# Mutating a nanobody against a helix-turn-helix regulator

The nanobody covers a largely helical surface, bordered by strands and loops, on a helix-turn-helix transcriptional regulator from Terriglobia. All structures and binding changes described here are computed predictions, not measurements.

Target: MTVPIQRDIYPNLKLRIYTSGLRQNRMAKMLGIDEAHLSKIINGFREPSEDLRARIAELLHCDSAWLFHKVFVTEESPVMDSELRPPSK

Starting nanobody: QVQLQESGGGLVQAGGSLRLSCAASGRTSDLDFVGWFRQAPGKEREFVTAINLADGDTNYADSVKGRFTISRDNAKNTAYLQMNSLKPEDTAVYYCAGFKLTYTPSLGITEYWGQGTQVTVSS

Backbone model:
């Protein structure tokens, strides 16, 4: 039994960071956030603030609207034991 | 699984134009992006442009914006780079690249590269 998990992702952002040649830990340091926070943004688990979006766009020398174009996805996730879900992970 | 073949490079005078082609074969429906990168002598490979194959959205590096245009022909599985108003600093080996994004469990990228084609812009 699965349940849908819905989130927005930023495919253009992920591509641009991957191809930038900047290591993710270095990029996070330049942005003043931890690497886990940056990773969650890249993978669609956290929404960046407007200020952070602008700073990422400036760092990558890339158009912000293009970077943060959203694609909505639905993923299947197994139902956890006894229909309980853990608190946030 | 995906093979990419560039063509169309060559020598051109400053101010001239070239069109590069990138023919894709294999499991091309797996690709999420096609793009162009370039590498000048002594420099690292740099992003030029990409197109998102799902919606056709495009992005350009600032140095080429307004001069270069990426497009594709779905029927031929071919992407194109139209290069206008060429400058000596555009001299580089140009690479076609294809990318497949994965979204579970950790999001990854599979990349496919062509062999590169030389573009030389003389002053």
């Amino acid at each position: 039994m699965t349940v849908p998990i819905q989130r927005d992702i930023y495919p253009n952002l992920k591509l641009r960071i991957y191809t930038s040649g900047l290591r993710q830990n270095r990029m996070a340091k330049m942005l003043g956030i931890d690497e886990a926070h940056l990773s969650k943004i890249i993978n669609g688990f956290r929404e960046p603030s407007e200020d952070l979006r602008a700073r990422i766009a400036e760092l990558l020398h890339c158009d912000s609207a293009w970077l943060f174009h959203k694609v909505f996805v639905t993923e299947e996730s197994p139902v956890m034991d006894s229909e309980l879900r853990p608190p946030s992970k | 699984q995906v093979q990419l073949q560039e063509s169309g490079g060559g020598l051109v005078q400053a101010g001239g134009s070239l069109r590069l082609s990138c023919a894709a074969s294999g499991r091309t429906s797996d690709l999420d992006f096609v793009g162009w990168f370039r590498q000048a002598p002594g420099k690292e490979r740099e992003f030029v442009t990409a197109i998102n194959l799902a919606d056709g959205d495009t992005n350009y590096a600032d140095s080429v914006k307004g001069r270069f245009t990426i497009s594709r022909d779905n029927a031929k599985n071919t992407a194109y780079l139209q290069m206008n108003s060429l400058k000596p600093e555009d001299t580089a080996v140009y690479y076609c690249a294809g990318f497949k994004l994965t979204y579970t469990p950790s999001l990854g990228i599979t990349e496919y590269w062509g062999q590169g084609t030389q573009v030389t812009v003389s002053s």

Numbering is sequential along each chain. Each candidate is compared with the parent, the best design so far, and mutations are carried forward only where stated.

## Glu111Leu

Binder Glu111, in CDR3, hydrogen-bonds to and packs against target Tyr18. All told, the variant is predicted to bind no differently. Leucine keeps only the packing, suggesting that the hydrogen bond is dispensable.

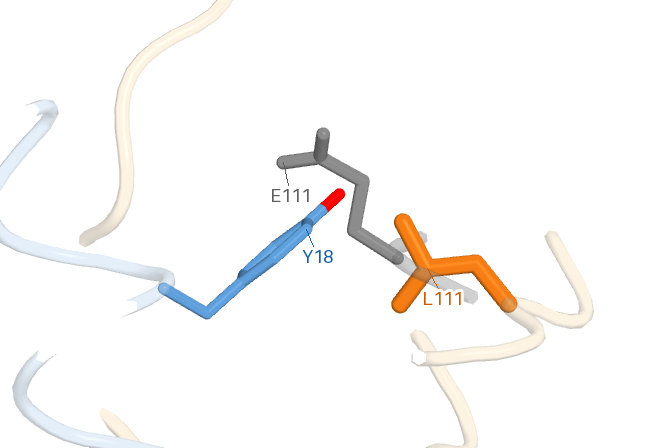
Glu111Leu beside target Tyr18, with the old side chain gray, the new one orange and target residues blue. The close-ups each come from a single predicted structure, whose polar contacts are dashed; a bond that most other predictions lack is treated as absent in the text.

## Asn52Gln, Tyr103Gly and Leu107Trp

In CDR2, Asn52 hydrogen-bonds to target Asn12. In CDR3, Tyr103 rests on target Ile9, and Leu107 on target Lys14 and Asn43. The predicted result is a loss relative to the parent. No reliable pose emerges, and the mutations' effects cannot be separated.

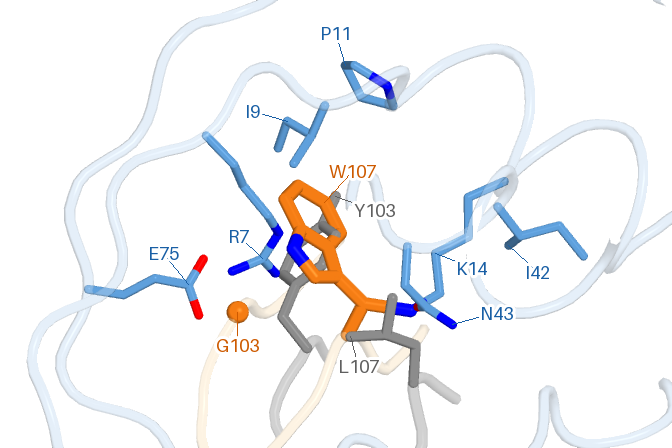
Leu107Trp and Tyr103Gly near target Ile9, Lys14 and Asn43.

## Asp57Tyr and Ile109Asp

CDR2's Asp57 grazes target Asn12, Trp66 and His69, while CDR3's Ile109 lies against target Lys14 and Tyr18. Predicted affinity holds steady. Tyr57 packs against target Trp66, and Asp109 forms a salt bridge with target Lys14. However, the pose shifts and binder Phe33 and Phe99 lose contacts, perhaps cancelling the gains.

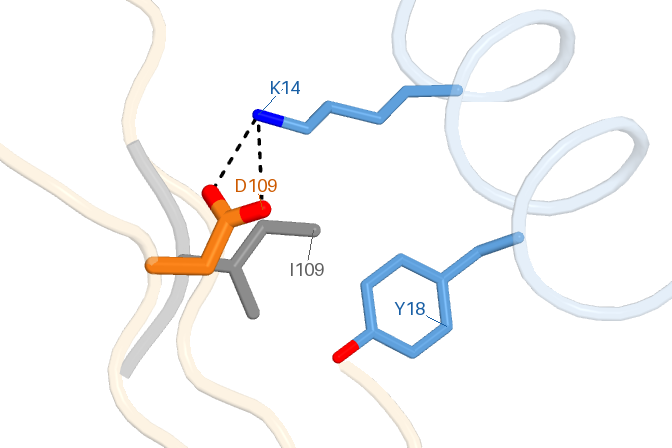
Ile109Asp beside target Lys14 and Tyr18, with the old binder overlaid on the new pose.

## Phe33Leu, Phe99Leu and Thr104His

CDR1's Phe33 covers target Pro11, Asn12 and Leu15. In CDR3, Phe99 meets target Leu15 and Thr19, and Thr104 brushes target Glu75. The modelled binder appears to bind less tightly. Its placement is uncertain, but leucines may cover the patch around target Leu15 less well than aromatic rings.

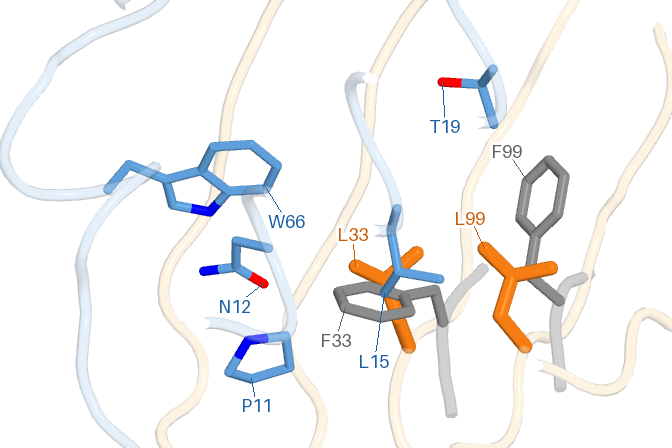
Phe33Leu and Phe99Leu near target Pro11, Asn12, Leu15 and Thr19.

## Phe33Ile

This candidate replaces only the ring lying on target Pro11, Asn12 and Leu15. Binding drops, according to the model, and no dependable pose is found. Isoleucine is also hydrophobic, so phenylalanine's size and flat face probably matter.

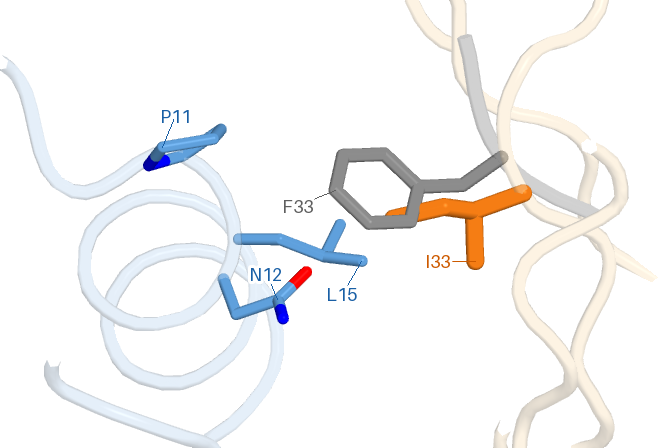
Phe33Ile beside target Pro11, Asn12 and Leu15.

## Asn52Met, Tyr103Phe and Glu111Ala

The parent's residues contact target Asn12, Ile9 and Tyr18, respectively. Overall, the variant is expected to bind about as strongly. Met52 packs against target Pro11, while Phe103 and Ala111 keep their partners. Nonpolar contact seemingly substitutes for the lost hydrogen bonds.

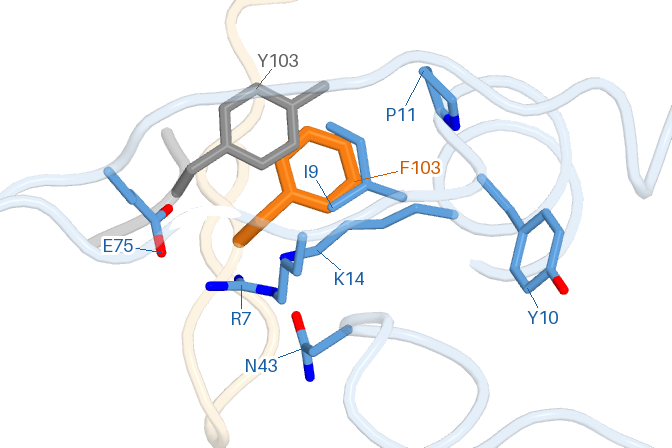
Tyr103Phe near target Ile9, Lys14 and Asn43.

## Phe33Tyr, Leu101Ile and Leu107Phe

Phe33 and CDR3's Leu101 both touch target Pro11, and Leu107 touches target Lys14 and Asn43. The computed result is parity with the parent. Tyr33 hydrogen-bonds to target Asn12, but it and Ile101 leave Pro11. Phe107 extends to target Ile9 and Pro11, possibly compensating.

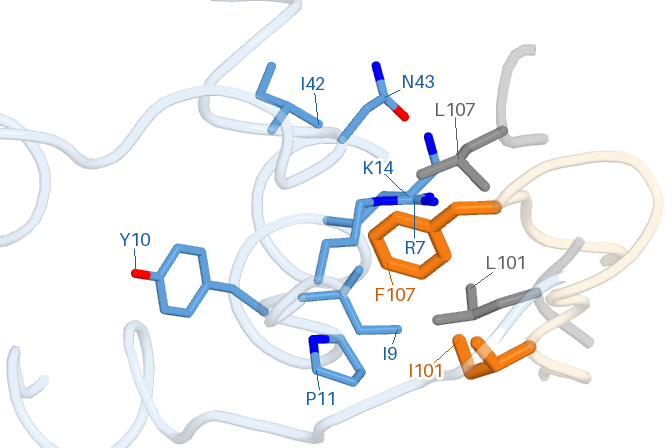
Leu107Phe and Leu101Ile near target Ile9, Pro11, Lys14 and Asn43.

## Asn59Arg

CDR2's Asn59 sits against target Trp66. With arginine there, predicted affinity declines. No trustworthy pose is available to explain this, although a positive charge may be unwelcome near target Arg16.

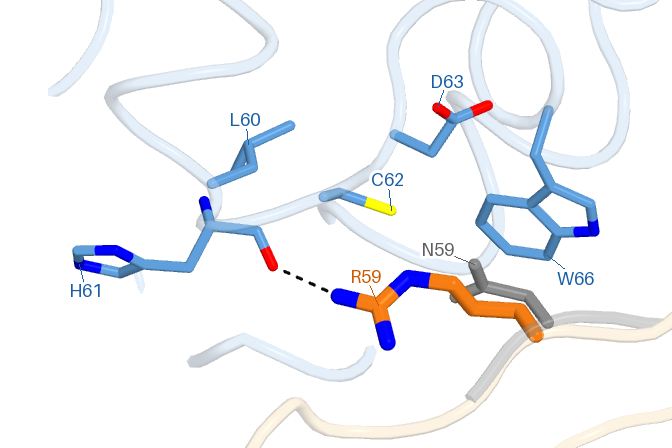
Asn59Arg near target His61, Cys62 and Trp66.

## Asn59Met and Gly108Asp

Asn59 contacts target Trp66, and CDR3's Gly108 just reaches target Lys14. The binder appears to bind just as tightly in the model. Met59 spreads over target Arg16, Cys62 and Trp66, while Asp108 finds no stable partner. Length alone therefore seems unlikely to explain the result with Arg59.

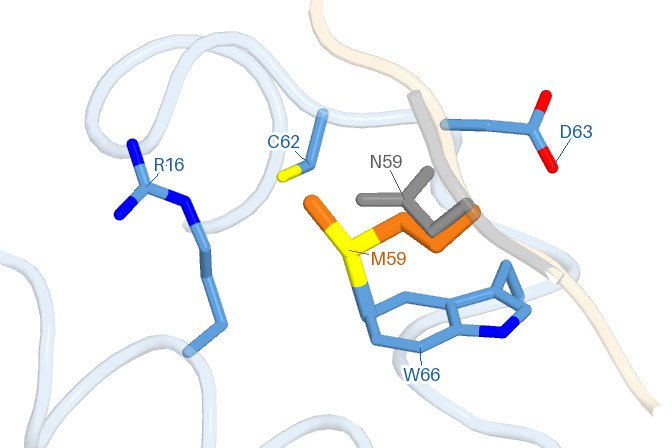
Asn59Met beside target Arg16, Cys62 and Trp66.

## Asn52Arg

Asn52 hydrogen-bonds to target Asn12. With this single mutation, modelled binding rises sharply, and the candidate becomes the parent. Arg52 bonds to both target Asn12 and His69, plausibly because it is long and has several hydrogen-bond donors.

Hydrogen bonds also form from binder Asp57 to target Trp66, Thr104 to target Glu75, and the Gly108 backbone to target Lys14, while Glu111 largely releases target Tyr18. The gain may reflect this wider adjustment.

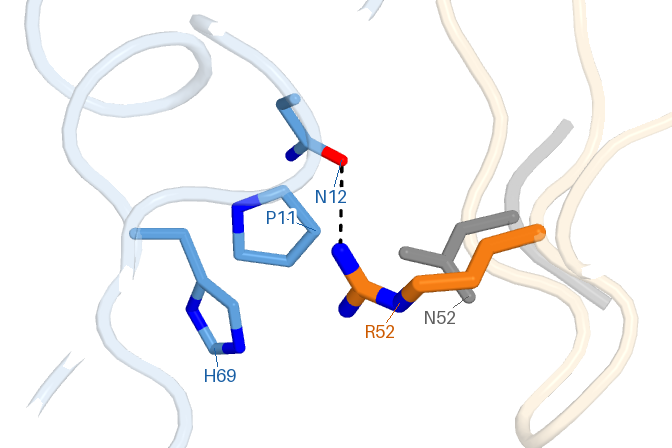
Asn52Arg beside target Pro11, Asn12 and His69.

## Phe33Tyr and Ser106Asp

Phe33 covers target Pro11, Asn12 and Leu15, whereas CDR3's Ser106 has no lasting contact. The variant is predicted to bind more weakly. Tyr33 bonds to target Asn12 but keeps only the Leu15 packing, and Asp106 remains unpaired. Binder Thr104 also loses its bond to target Glu75, so either mutation could be responsible.

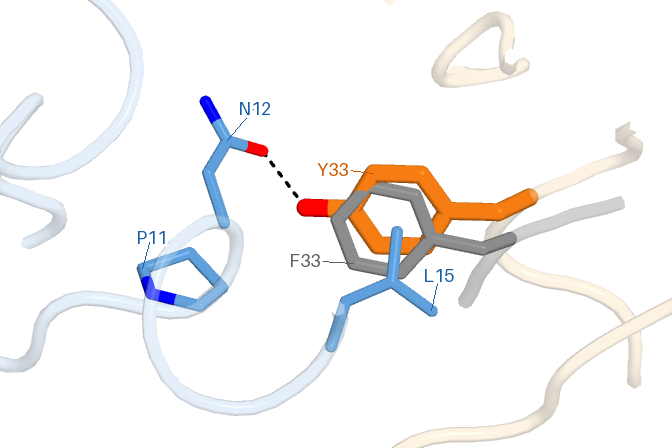
Phe33Tyr beside target Pro11, Asn12 and Leu15.

## Asp30Ile and Phe33Tyr

The same ring on target Pro11, Asn12 and Leu15 changes alongside CDR1's Asp30, which makes no persistent contact. The prediction is a loss against the parent. The pose shifts, Ile30 stays unengaged, and Tyr33 again trades packing for a bond to target Asn12. That trade may be unfavorable, though tyrosine is never tested alone.

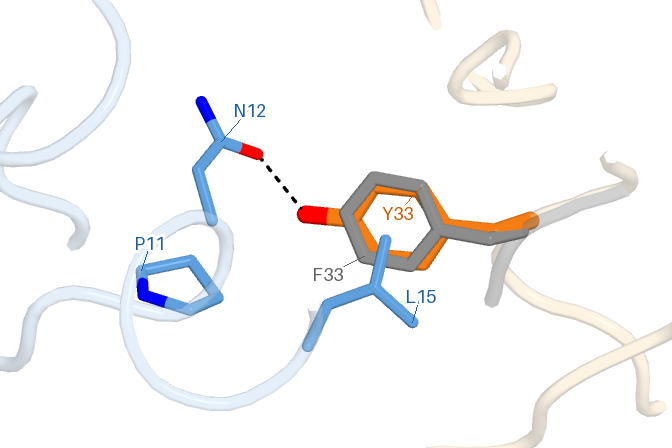
Phe33Tyr with target Pro11, Asn12 and Leu15.

## Asp30Ile, Lys100Arg and Gly108Glu

Asp30 and CDR3's Lys100 lack steady partners, while the Gly108 backbone bonds to target Lys14. Computed affinity declines steeply. Ile30 and Arg100 remain unengaged, Glu108 only skims Lys14, and neighboring CDR3 contacts rearrange. Losing the backbone bond may contribute, but the contacts do not explain so large a decline.

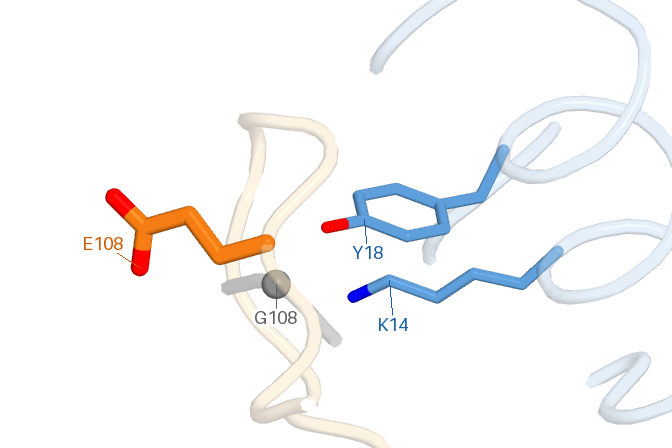
Gly108Glu near target Lys14 and Tyr18.

## Tyr103Val, Pro105Arg and Glu111Pro

Within CDR3, Tyr103 lies against target Ile9, Lys14 and Asn43, Pro105 has no regular partner, and Glu111 grazes target Tyr18. The modelled binder appears to bind more tightly, and all three mutations are carried forward.

Val103 packs against target Val73 and Glu75 and pairs backbone to backbone with target Glu76. Arg105 forms a salt bridge with target Glu75, the Thr104 backbone bonds to target Arg7, and Pro111 rests on target Tyr18. Backbone pairing and complementary charge probably outweigh the contacts lost, though no single mutation can be credited.

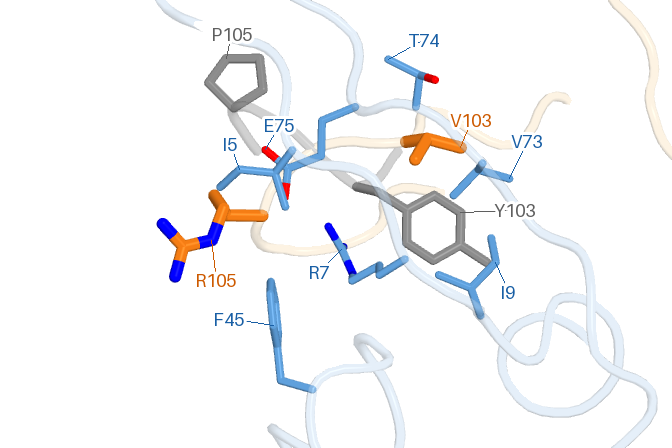
Tyr103Val and Pro105Arg near target Arg7, Val73 and Glu75.

## Val103His, Ser106Thr and Pro111Trp

Val103 engages target Val73, Glu75 and Glu76, Ser106 brushes target Asn43, and Pro111 meets target Tyr18. Binding drops heavily in the prediction, with no credible pose. The larger side chains may crowd the loop's new arrangement.

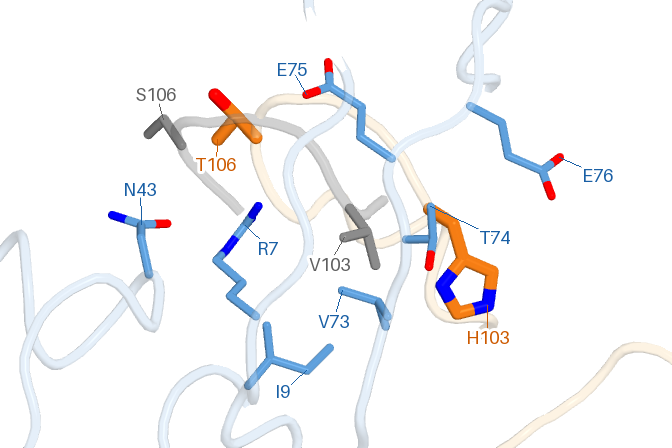
Val103His and Ser106Thr near target Asn43, Val73, Glu75 and Glu76.

## Asp57Ser and Gly108His

Asp57 hydrogen-bonds to target Trp66, and Gly108 now only grazes target Lys14. All told, the variant is predicted to bind more strongly, and both mutations are kept. Ser57 preserves the Trp66 bond without a charge, His108 remains marginal, and Arg52 loses its bonds to target Asn12 and His69. These contacts do not account for the gain.

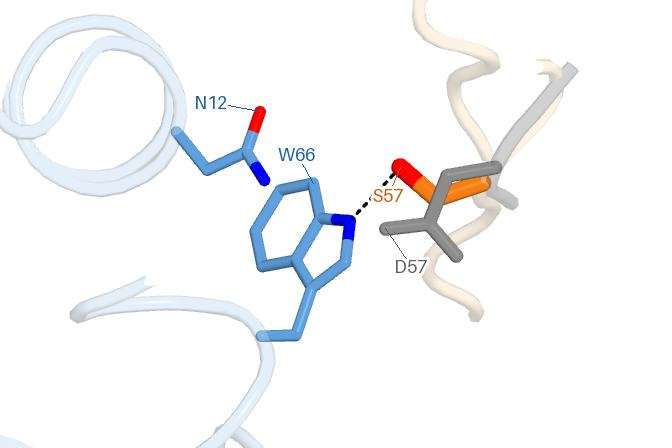
Asp57Ser near target Asn12 and Trp66.

## What the predictions favor

The best design carries Asn52Arg, Asp57Ser, Tyr103Val, Pro105Arg, Gly108His and Glu111Pro. It has a confidently modelled interface and is predicted to bind far better than the starting nanobody.

Final nanobody: QVQLQESGGGLVQAGGSLRLSCAASGRTSDLDFVGWFRQAPGKEREFVTAIRLADGSTNYADSVKGRFTISRDNAKNTAYLQMNSLKPEDTAVYYCAGFKLTVTRSLHITPYWGQGTQVTVSS

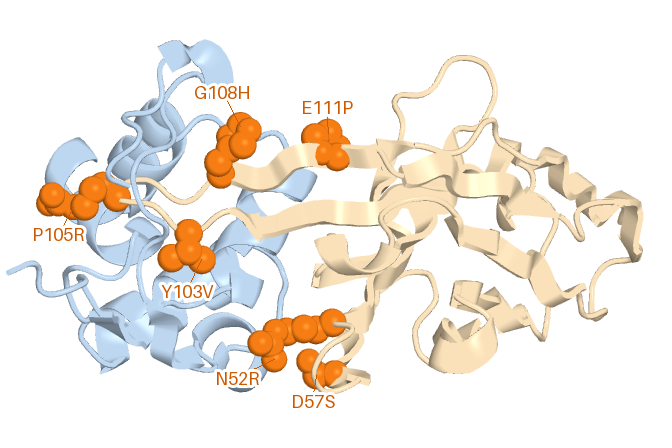
The final complex, with the target pale blue, the binder pale orange and side chains that differ from the start as orange spheres.

The predictions favor hydrophobic cover on the target's helical face: binder Phe33 over Pro11, Asn12 and Leu15, and binder Phe99 over Leu15, Tyr18 and Thr19. Binder Leu101, Leu107, Ile109 and Pro111 extend that cover, and target Tyr18 seems content with packing alone.

In CDR2, they favor a small hydrogen-bonding residue at 57 and an uncharged one at 59, both facing target Trp66. Arginine at 52 gives the only gain traced to a single mutation, although its hydrogen bonds do not persist. In CDR3, they favor compact Val103, with its backbone paired to target Glu76, together with positive Arg105 opposite target Glu75.

The predictions argue against isoleucine at binder position 33 and arginine at 59. From combined mutations only, they also caution against leucine or tyrosine at 33, and against enlarging Val103 and Pro111 together.